Scientist: The target is the DUF3997 domain-containing protein from Treponema denticola.

Target sequence: MSDYLNVSDIPPEVLMYQYDDNFIVAKQKPRRYKEFNYTYNEGYKYSKGLDSEYYWIIKKKEKKNFGPLEYSQFIRLCDEFYVPENLRLN

Starting nanobody, numbered sequentially along the chain: QVQLQESGGGLVQAGGSLRLSCAVSGITVSIHWMYWYRQAPGKQRELVAIINTGGQTKYADSAKGRFTISRDNTKNTVYLQMDNLKPEDTAVYYCNAPKGLAEYWGQGTQVTVSS

Predicted complex (target, then binder):
Amino acid sequence: MSDYLNVSDIPPEVLMYQYDDNFIVAKQKPRRYKEFNYTYNEGYKYSKGLDSEYYWIIKKKEKKNFGPLEYSQFIRLCDEFYVPENLRLN
Amino acid sequence: QVQLQESGGGLVQAGGSLRLSCAVSGITVSIHWMYWYRQAPGKQRELVAIINTGGQTKYADSAKGRFTISRDNTKNTVYLQMDNLKPEDTAVYYCNAPKGLAEYWGQGTQVTVSS
């Protein structure tokens, strides 16, 4: 993989990730900032709030990002996209 | 090799202004979340400002209205404009870039605000 393609398209905190030639998948927990008097979510819909973990899929060749996903959504999209089992973060 | 190099700190009187720069190599600032933090002696490091990949900015309450984070993608550089400085702003200022599982920091630049 070239140095320009990276997991940095996924918001922090990235907890773990895996990749191959076609996909990057990651587990992410929204970073909290005590210095703000408001919740910073960067416009993302965190369906279970900021204290939960979420999943992301990047289709590298199509340059498309999917997330934040709950675990069940992540697995359904992995099935739909044919993401290899060894990338599914378990 | 990722390097972040802060500059532009110094001594300034209260009410004055400074512009900090963070020259970045090894990563592209336009596609990374970029942060400014500061740490005063004996205190915990605290967040000052964020600029995300889409160019959206957010500020700690202590900085809001006085500080502006920005970037110049052609120079691969992030800035922190600091106006109406107060003695409480005295600290070492750090730029920061999380990337995947890693997090990169500069060496810091000292800002000292005299009353």

Colleague: All structures and outcomes here are computed predictions, not measurements.

Scientist: What happens with Ile31 to Phe and His32 to Glu in the binder's CDR1, plus Leu101 to Met in CDR3?

Colleague: Ile31 grazes the target, His32 hydrogen-bonds to target Ser8, and Leu101 packs against target Val14, Leu15 and Tyr17. The variant scores below the starting design. It has no reliable pose, so no single edit can be blamed.

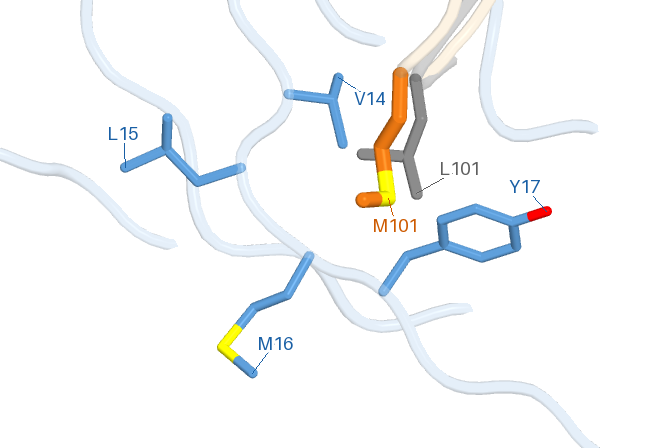
Leu101 to Met near target Val14 and Tyr17, with the old side chain gray, the new one orange and the target blue. Throughout, dashed lines are the polar contacts of just the one model drawn; only those that persist from model to model count as bonds in the text.

Scientist: And Tyr35 to Pro with Leu101 to Tyr?

Colleague: Tyr35, in CDR1, packs against and hydrogen-bonds to target Tyr33, while Leu101 covers the Val14 patch. This comes out behind in the prediction, with no dependable placement. Proline may disturb the binder's strand.

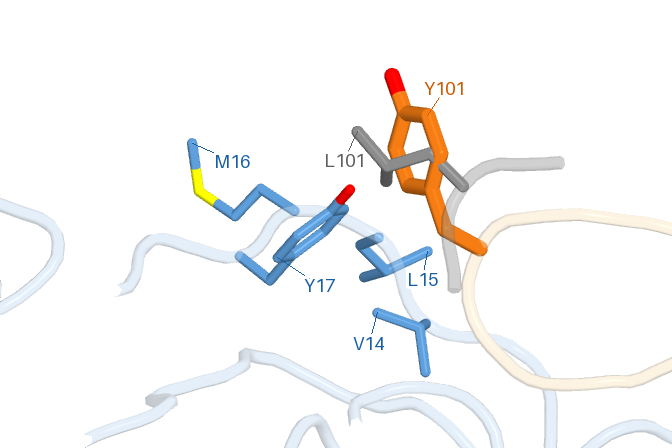
Leu101 to Tyr beside target Val14, Leu15 and Tyr17.

Scientist: How about Trp33 to Phe, Lys58 to Asn and Glu103 to Gln?

Colleague: Trp33 rests on target Pro11, Pro12 and Glu42. Lys58, in CDR2, lies against target Phe36 and Tyr40, and CDR3's Glu103 forms a salt bridge with target Arg31. The variant scores below the start, its pose uncertain. Neutralizing Glu103 could contribute.

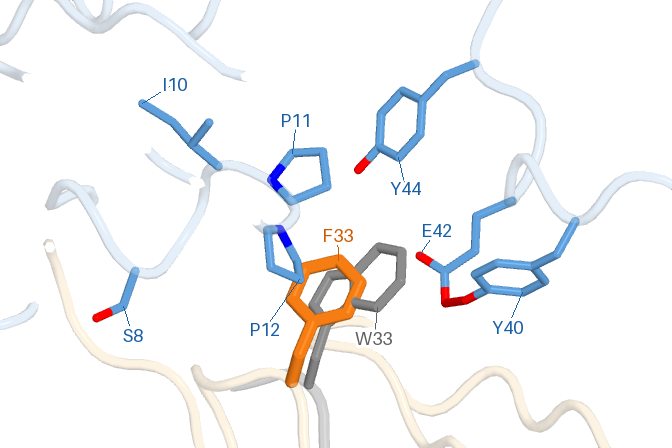
Trp33 to Phe near target Pro11, Pro12 and Glu42.

Scientist: Lys58 to Asp with Pro98 to Asn?

Colleague: Lys58 meets those two aromatic rings, and Pro98, in CDR3, brushes target Arg31. The pair comes out behind, without a trustworthy pose. A short acid may suit the rings poorly.

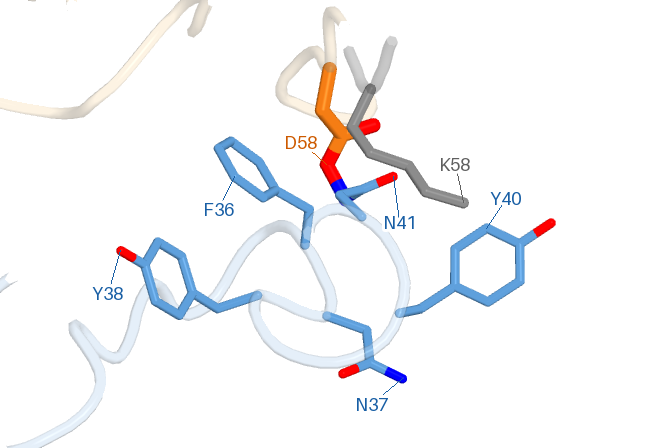
Lys58 to Asp beside target Phe36 and Tyr40.

Scientist: What about Ile50 to Phe, Lys58 to Phe and Gly100 to Asn?

Colleague: Ile50, in CDR2, sits against target Tyr33, Phe36 and Tyr40, sharing the last two with Lys58. Gly100 skims target Val7, Val14 and Tyr17. This scores below the start and finds no clear position. Two new rings might crowd one patch.

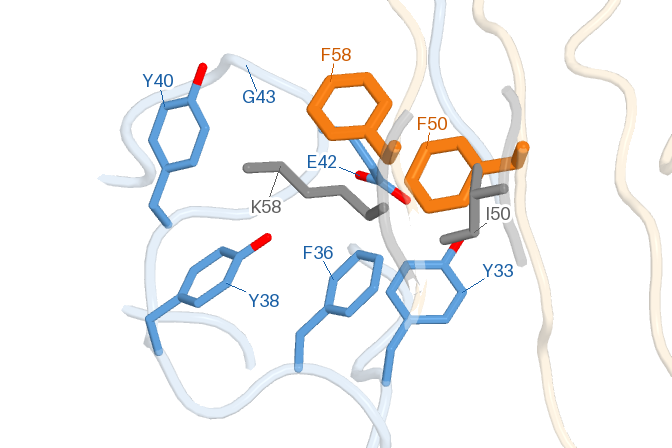
Ile50 to Phe and Lys58 to Phe near target Tyr33, Phe36 and Tyr40.

Scientist: Tyr35 to Pro, Gly100 to Leu and Leu101 to Gln?

Colleague: Tyr35 holds target Tyr33, and the CDR3 pair faces target Val14 and Tyr17. The prediction puts the variant behind, with no settled pose. Glutamine is probably a poor partner for that greasy surface, though any edit could be responsible.

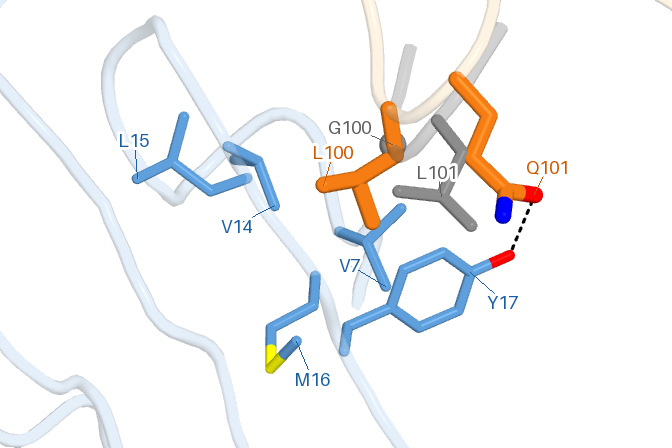
Gly100 to Leu and Leu101 to Gln near target Val7, Val14 and Tyr17.

Scientist: Suppose we take Tyr35 to Glu, Ile50 to Pro and Glu103 to Thr?

Colleague: The first two touch target Tyr33, and the third pairs with target Arg31. The result scores below the start, its placement unreliable. Giving up both packing and a salt bridge may be too much.

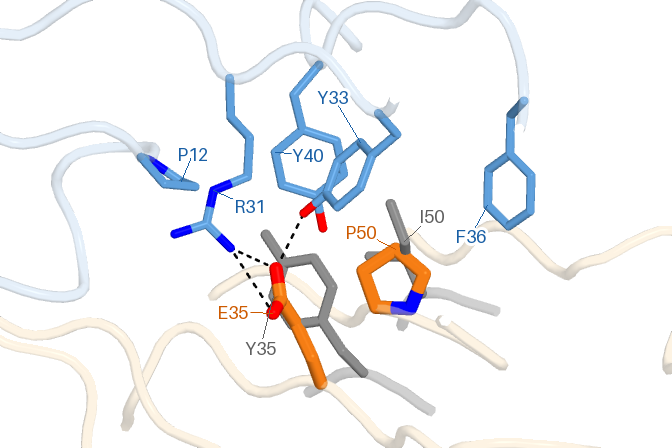
Tyr35 to Glu and Ile50 to Pro near target Tyr33, Phe36 and Tyr40.

Scientist: Leu101 to Phe alone?

Colleague: Leucine lies on target Val14, Leu15 and Tyr17. Phenylalanine comes out behind, with no credible pose. Both are hydrophobic, so shape seems to matter here.

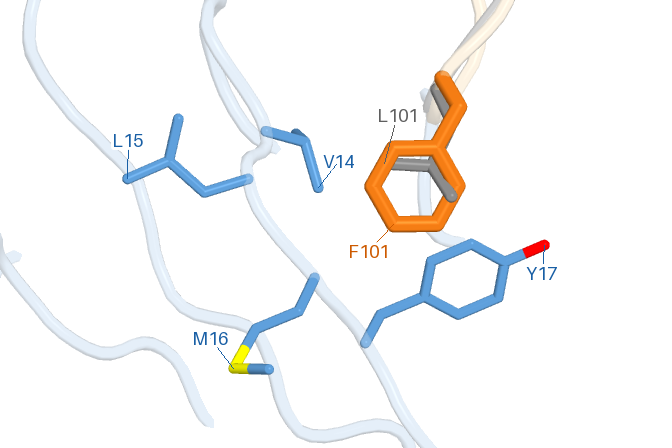
Leu101 to Phe beside target Val14, Leu15 and Tyr17.

Scientist: Ile50 to Met, Tyr59 to Trp and Leu101 to Lys?

Colleague: Ile50 and Leu101 occupy their hydrophobic patches, while Tyr59, in CDR2, only grazes target Phe36. This variant scores below the start and cannot be placed reliably. Putting a charge against target Val14 is one possible cost.

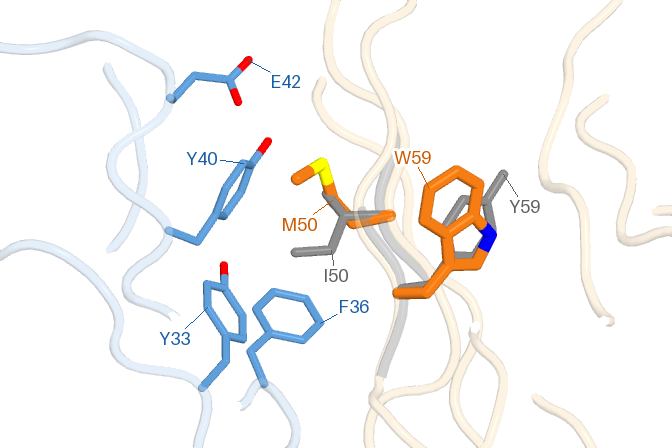
Ile50 to Met and Tyr59 to Trp, overlaid on the earlier pose, near target Phe36 and Tyr40.

Scientist: And Trp33 to Ile by itself?

Colleague: Tryptophan spans target Pro11, Pro12 and Glu42. With isoleucine, the design comes out behind and its pose is uncertain. A short, branched side chain may lack the reach.

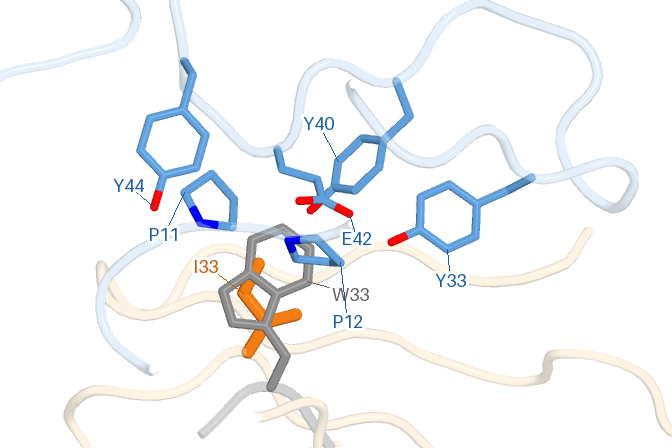
Trp33 to Ile near target Pro11, Pro12 and Glu42.

Scientist: What of Thr28 to Asp, Trp33 to Phe and Lys58 to Asn?

Colleague: Thr28, in CDR1, makes no lasting contact. Trp33 covers the target's prolines, and Lys58 its Phe36 and Tyr40. The variant scores about level with the start, which remains the best design so far. Phe33 and Asn58 keep the packing, Asn58 adds a hydrogen bond to target Tyr38, and Asp28 stays clear. Those two substitutions came out behind alongside Gln103, which suggests the salt bridge matters, although Asp28 also differs.

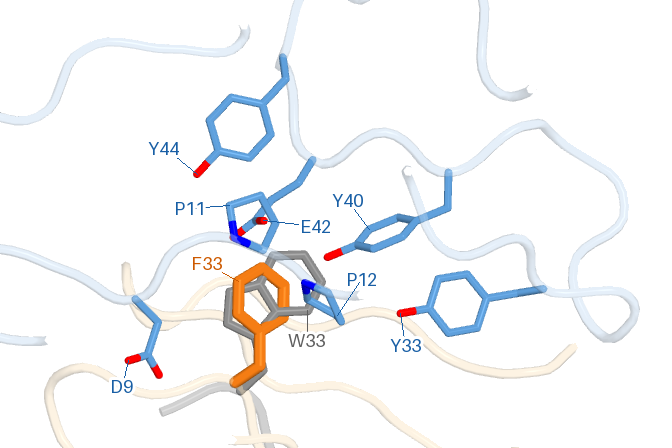
Trp33 to Phe beside target Pro11, Pro12 and Glu42.

Scientist: Tyr59 to Phe, Pro98 to Ile and Glu103 to Ala?

Colleague: Tyr59 brushes target Phe36, Pro98 brushes target Arg31, and Glu103 pairs with that arginine. This comes out behind, lacking a dependable pose. Removing the arginine's acidic partner is again a plausible reason.

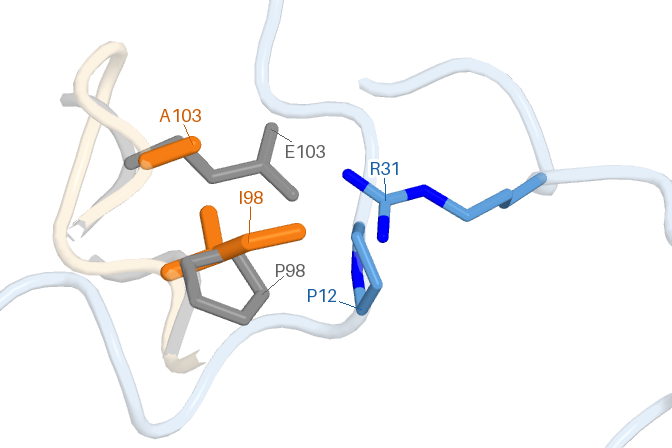
Pro98 to Ile and Glu103 to Ala, overlaid on the earlier pose, near target Pro12 and Arg31.

Scientist: Ile31 to Leu, Trp33 to Arg and Lys58 to Phe?

Colleague: Ile31 lightly touches the target around Ser8, Trp33 lies on the prolines and Glu42, and Lys58 meets Phe36 and Tyr40. The variant scores far above the start and becomes the best design so far.

Arg33 still packs on the prolines, and adds a salt bridge to target Glu42 and a hydrogen bond to the backbone of target Ser8. Phe58 packs against target Phe36, Tyr40 and Glu42, while Leu31 only grazes Ser8. Charge pairing and aromatic packing probably help, but their shares cannot be separated.

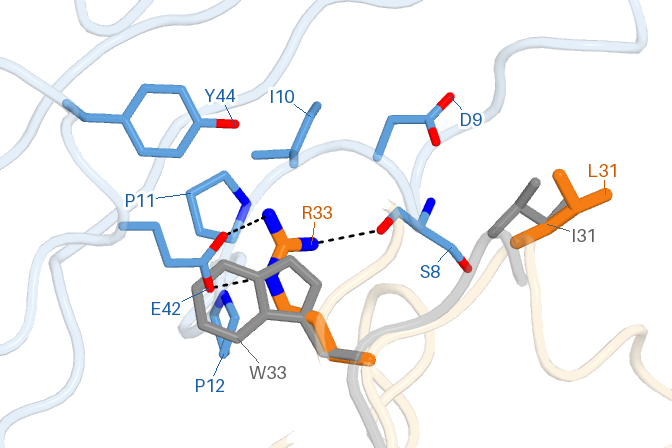
Trp33 to Arg and Ile31 to Leu near target Ser8, Pro11, Pro12 and Glu42.

Scientist: Building on that, His32 to Asn?

Colleague: Histidine both packs against and hydrogen-bonds to target Ser8. Asparagine comes out ahead in the prediction and is carried forward. It keeps the bond and drops the packing. A smaller residue may fit more easily, though the contacts don't explain the gain.

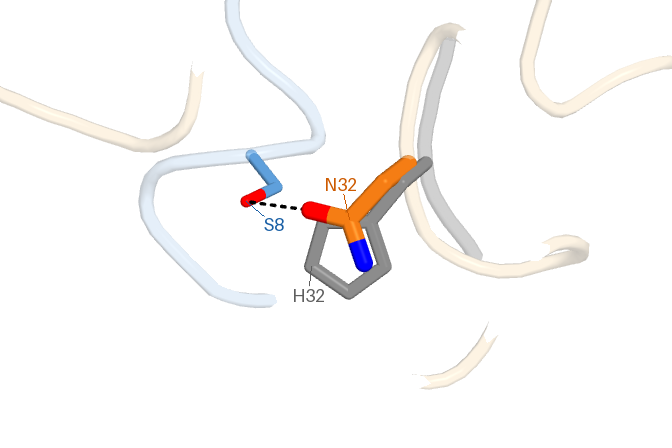
His32 to Asn beside target Ser8.

Scientist: Asn52 to Gln, Tyr59 to Pro and Leu101 to Ile?

Colleague: Asn52, in CDR2, hydrogen-bonds to target Glu42. Tyr59 skims target Phe36 and Tyr38, and Leu101 covers Val14, Leu15 and Tyr17. This scores below the best design so far. Gln52 bonds to target Tyr40 instead, Pro59 stays marginal, and Ile101 loses Leu15. Binder Asp61 also loses a hydrogen bond to target Asn37. These losses may outweigh some new packing elsewhere.

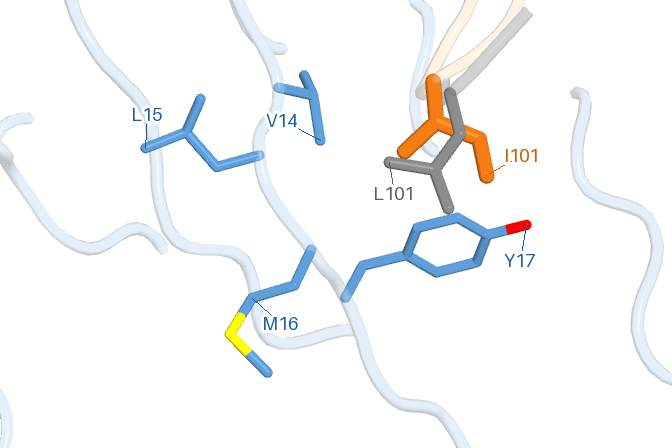
Leu101 to Ile near target Val14, Leu15 and Tyr17.

Scientist: Asn32 to Thr with Pro98 to Glu?

Colleague: Asn32 bonds to target Ser8, and Pro98 now rests on target Pro12. The pair comes out ahead, so both edits stay. Glu98 takes over the salt bridge to target Arg31 from Glu103, despite lying near the like charge of target Glu13. Thr32 hardly touches Ser8, and binder Tyr35 loses its packing on target Tyr33. Position 98 may serve the arginine better, but neither edit is isolated.

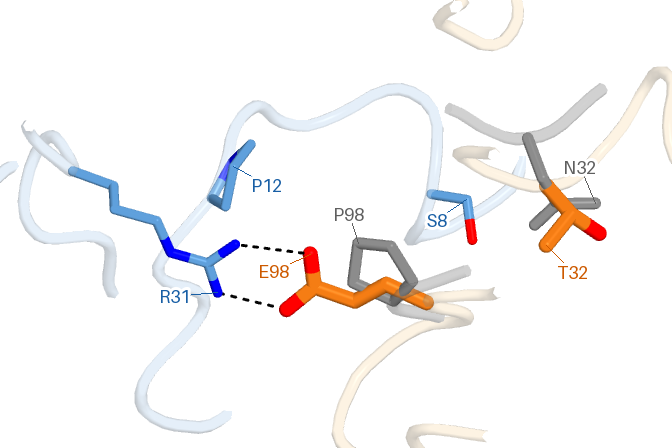
Pro98 to Glu and Asn32 to Thr near target Ser8, Pro12 and Arg31.

Scientist: Thr32 to Ile, Phe58 to Leu and Leu101 to Ile?

Colleague: Thr32 grazes target Ser8, Phe58 packs on target Phe36, Tyr40 and Glu42, and Leu101 on Val14 and Tyr17. The variant scores far below the best design so far. Leu58 trades Glu42 for Tyr38, the isoleucines keep the same partners, and binder Thr53 loses its hydrogen bond to target Asp9. Losing that bond and the ring may matter, but the contacts only partly explain so large a drop.

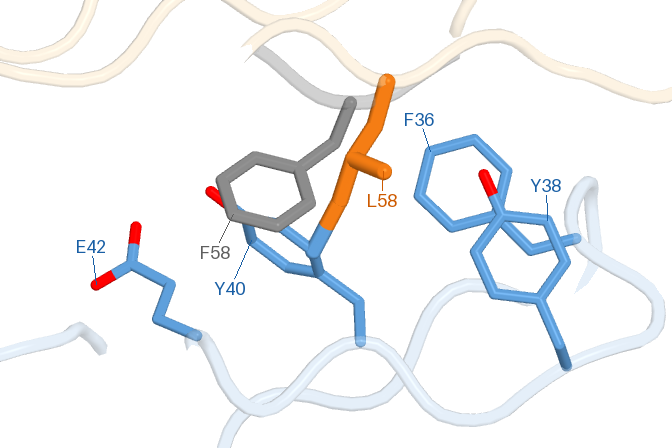
Phe58 to Leu beside target Phe36, Tyr38, Tyr40 and Glu42.

Scientist: Which design is best overall?

Colleague: The one carrying Leu31, Thr32, Arg33, Phe58 and Glu98. It scores far above the start, with a confidently predicted interface.

Final sequence: QVQLQESGGGLVQAGGSLRLSCAVSGITVSLTRMYWYRQAPGKQRELVAIINTGGQTFYADSAKGRFTISRDNTKNTVYLQMDNLKPEDTAVYYCNAEKGLAEYWGQGTQVTVSS

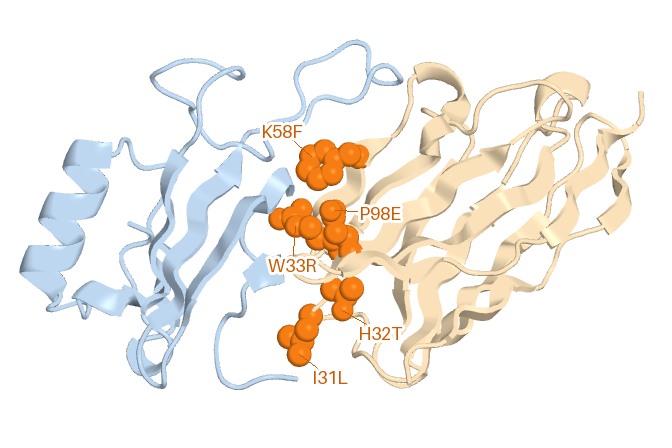
The final complex, with the target pale blue, the binder pale orange and the changed side chains as orange spheres.

Scientist: So what does this target want from a binder?

Colleague: The predictions favor arginine at binder position 33, reaching across target Pro12 to pair with Glu42 and bond to the backbone of Ser8 and Ile10. They favor hydrophobic cover for target Tyr33, Phe36 and Tyr40, from binder Leu47, Ile50 and Phe58, and a CDR3 acid for target Arg31. Binder Leu101 suits target Val14 and Tyr17, and a small polar residue suits position 32.

Polar contacts worth keeping join binder Asn52 to target Glu42, Thr53 to Asp9, and framework Asp61 to Glu35 and Asn37. The predictions argue against isoleucine at 33, phenylalanine at 101 and leaving target Arg31 unpaired. Every variant replacing binder Tyr35, Ile50 or Leu101 comes out behind, though most of that evidence comes from combined edits.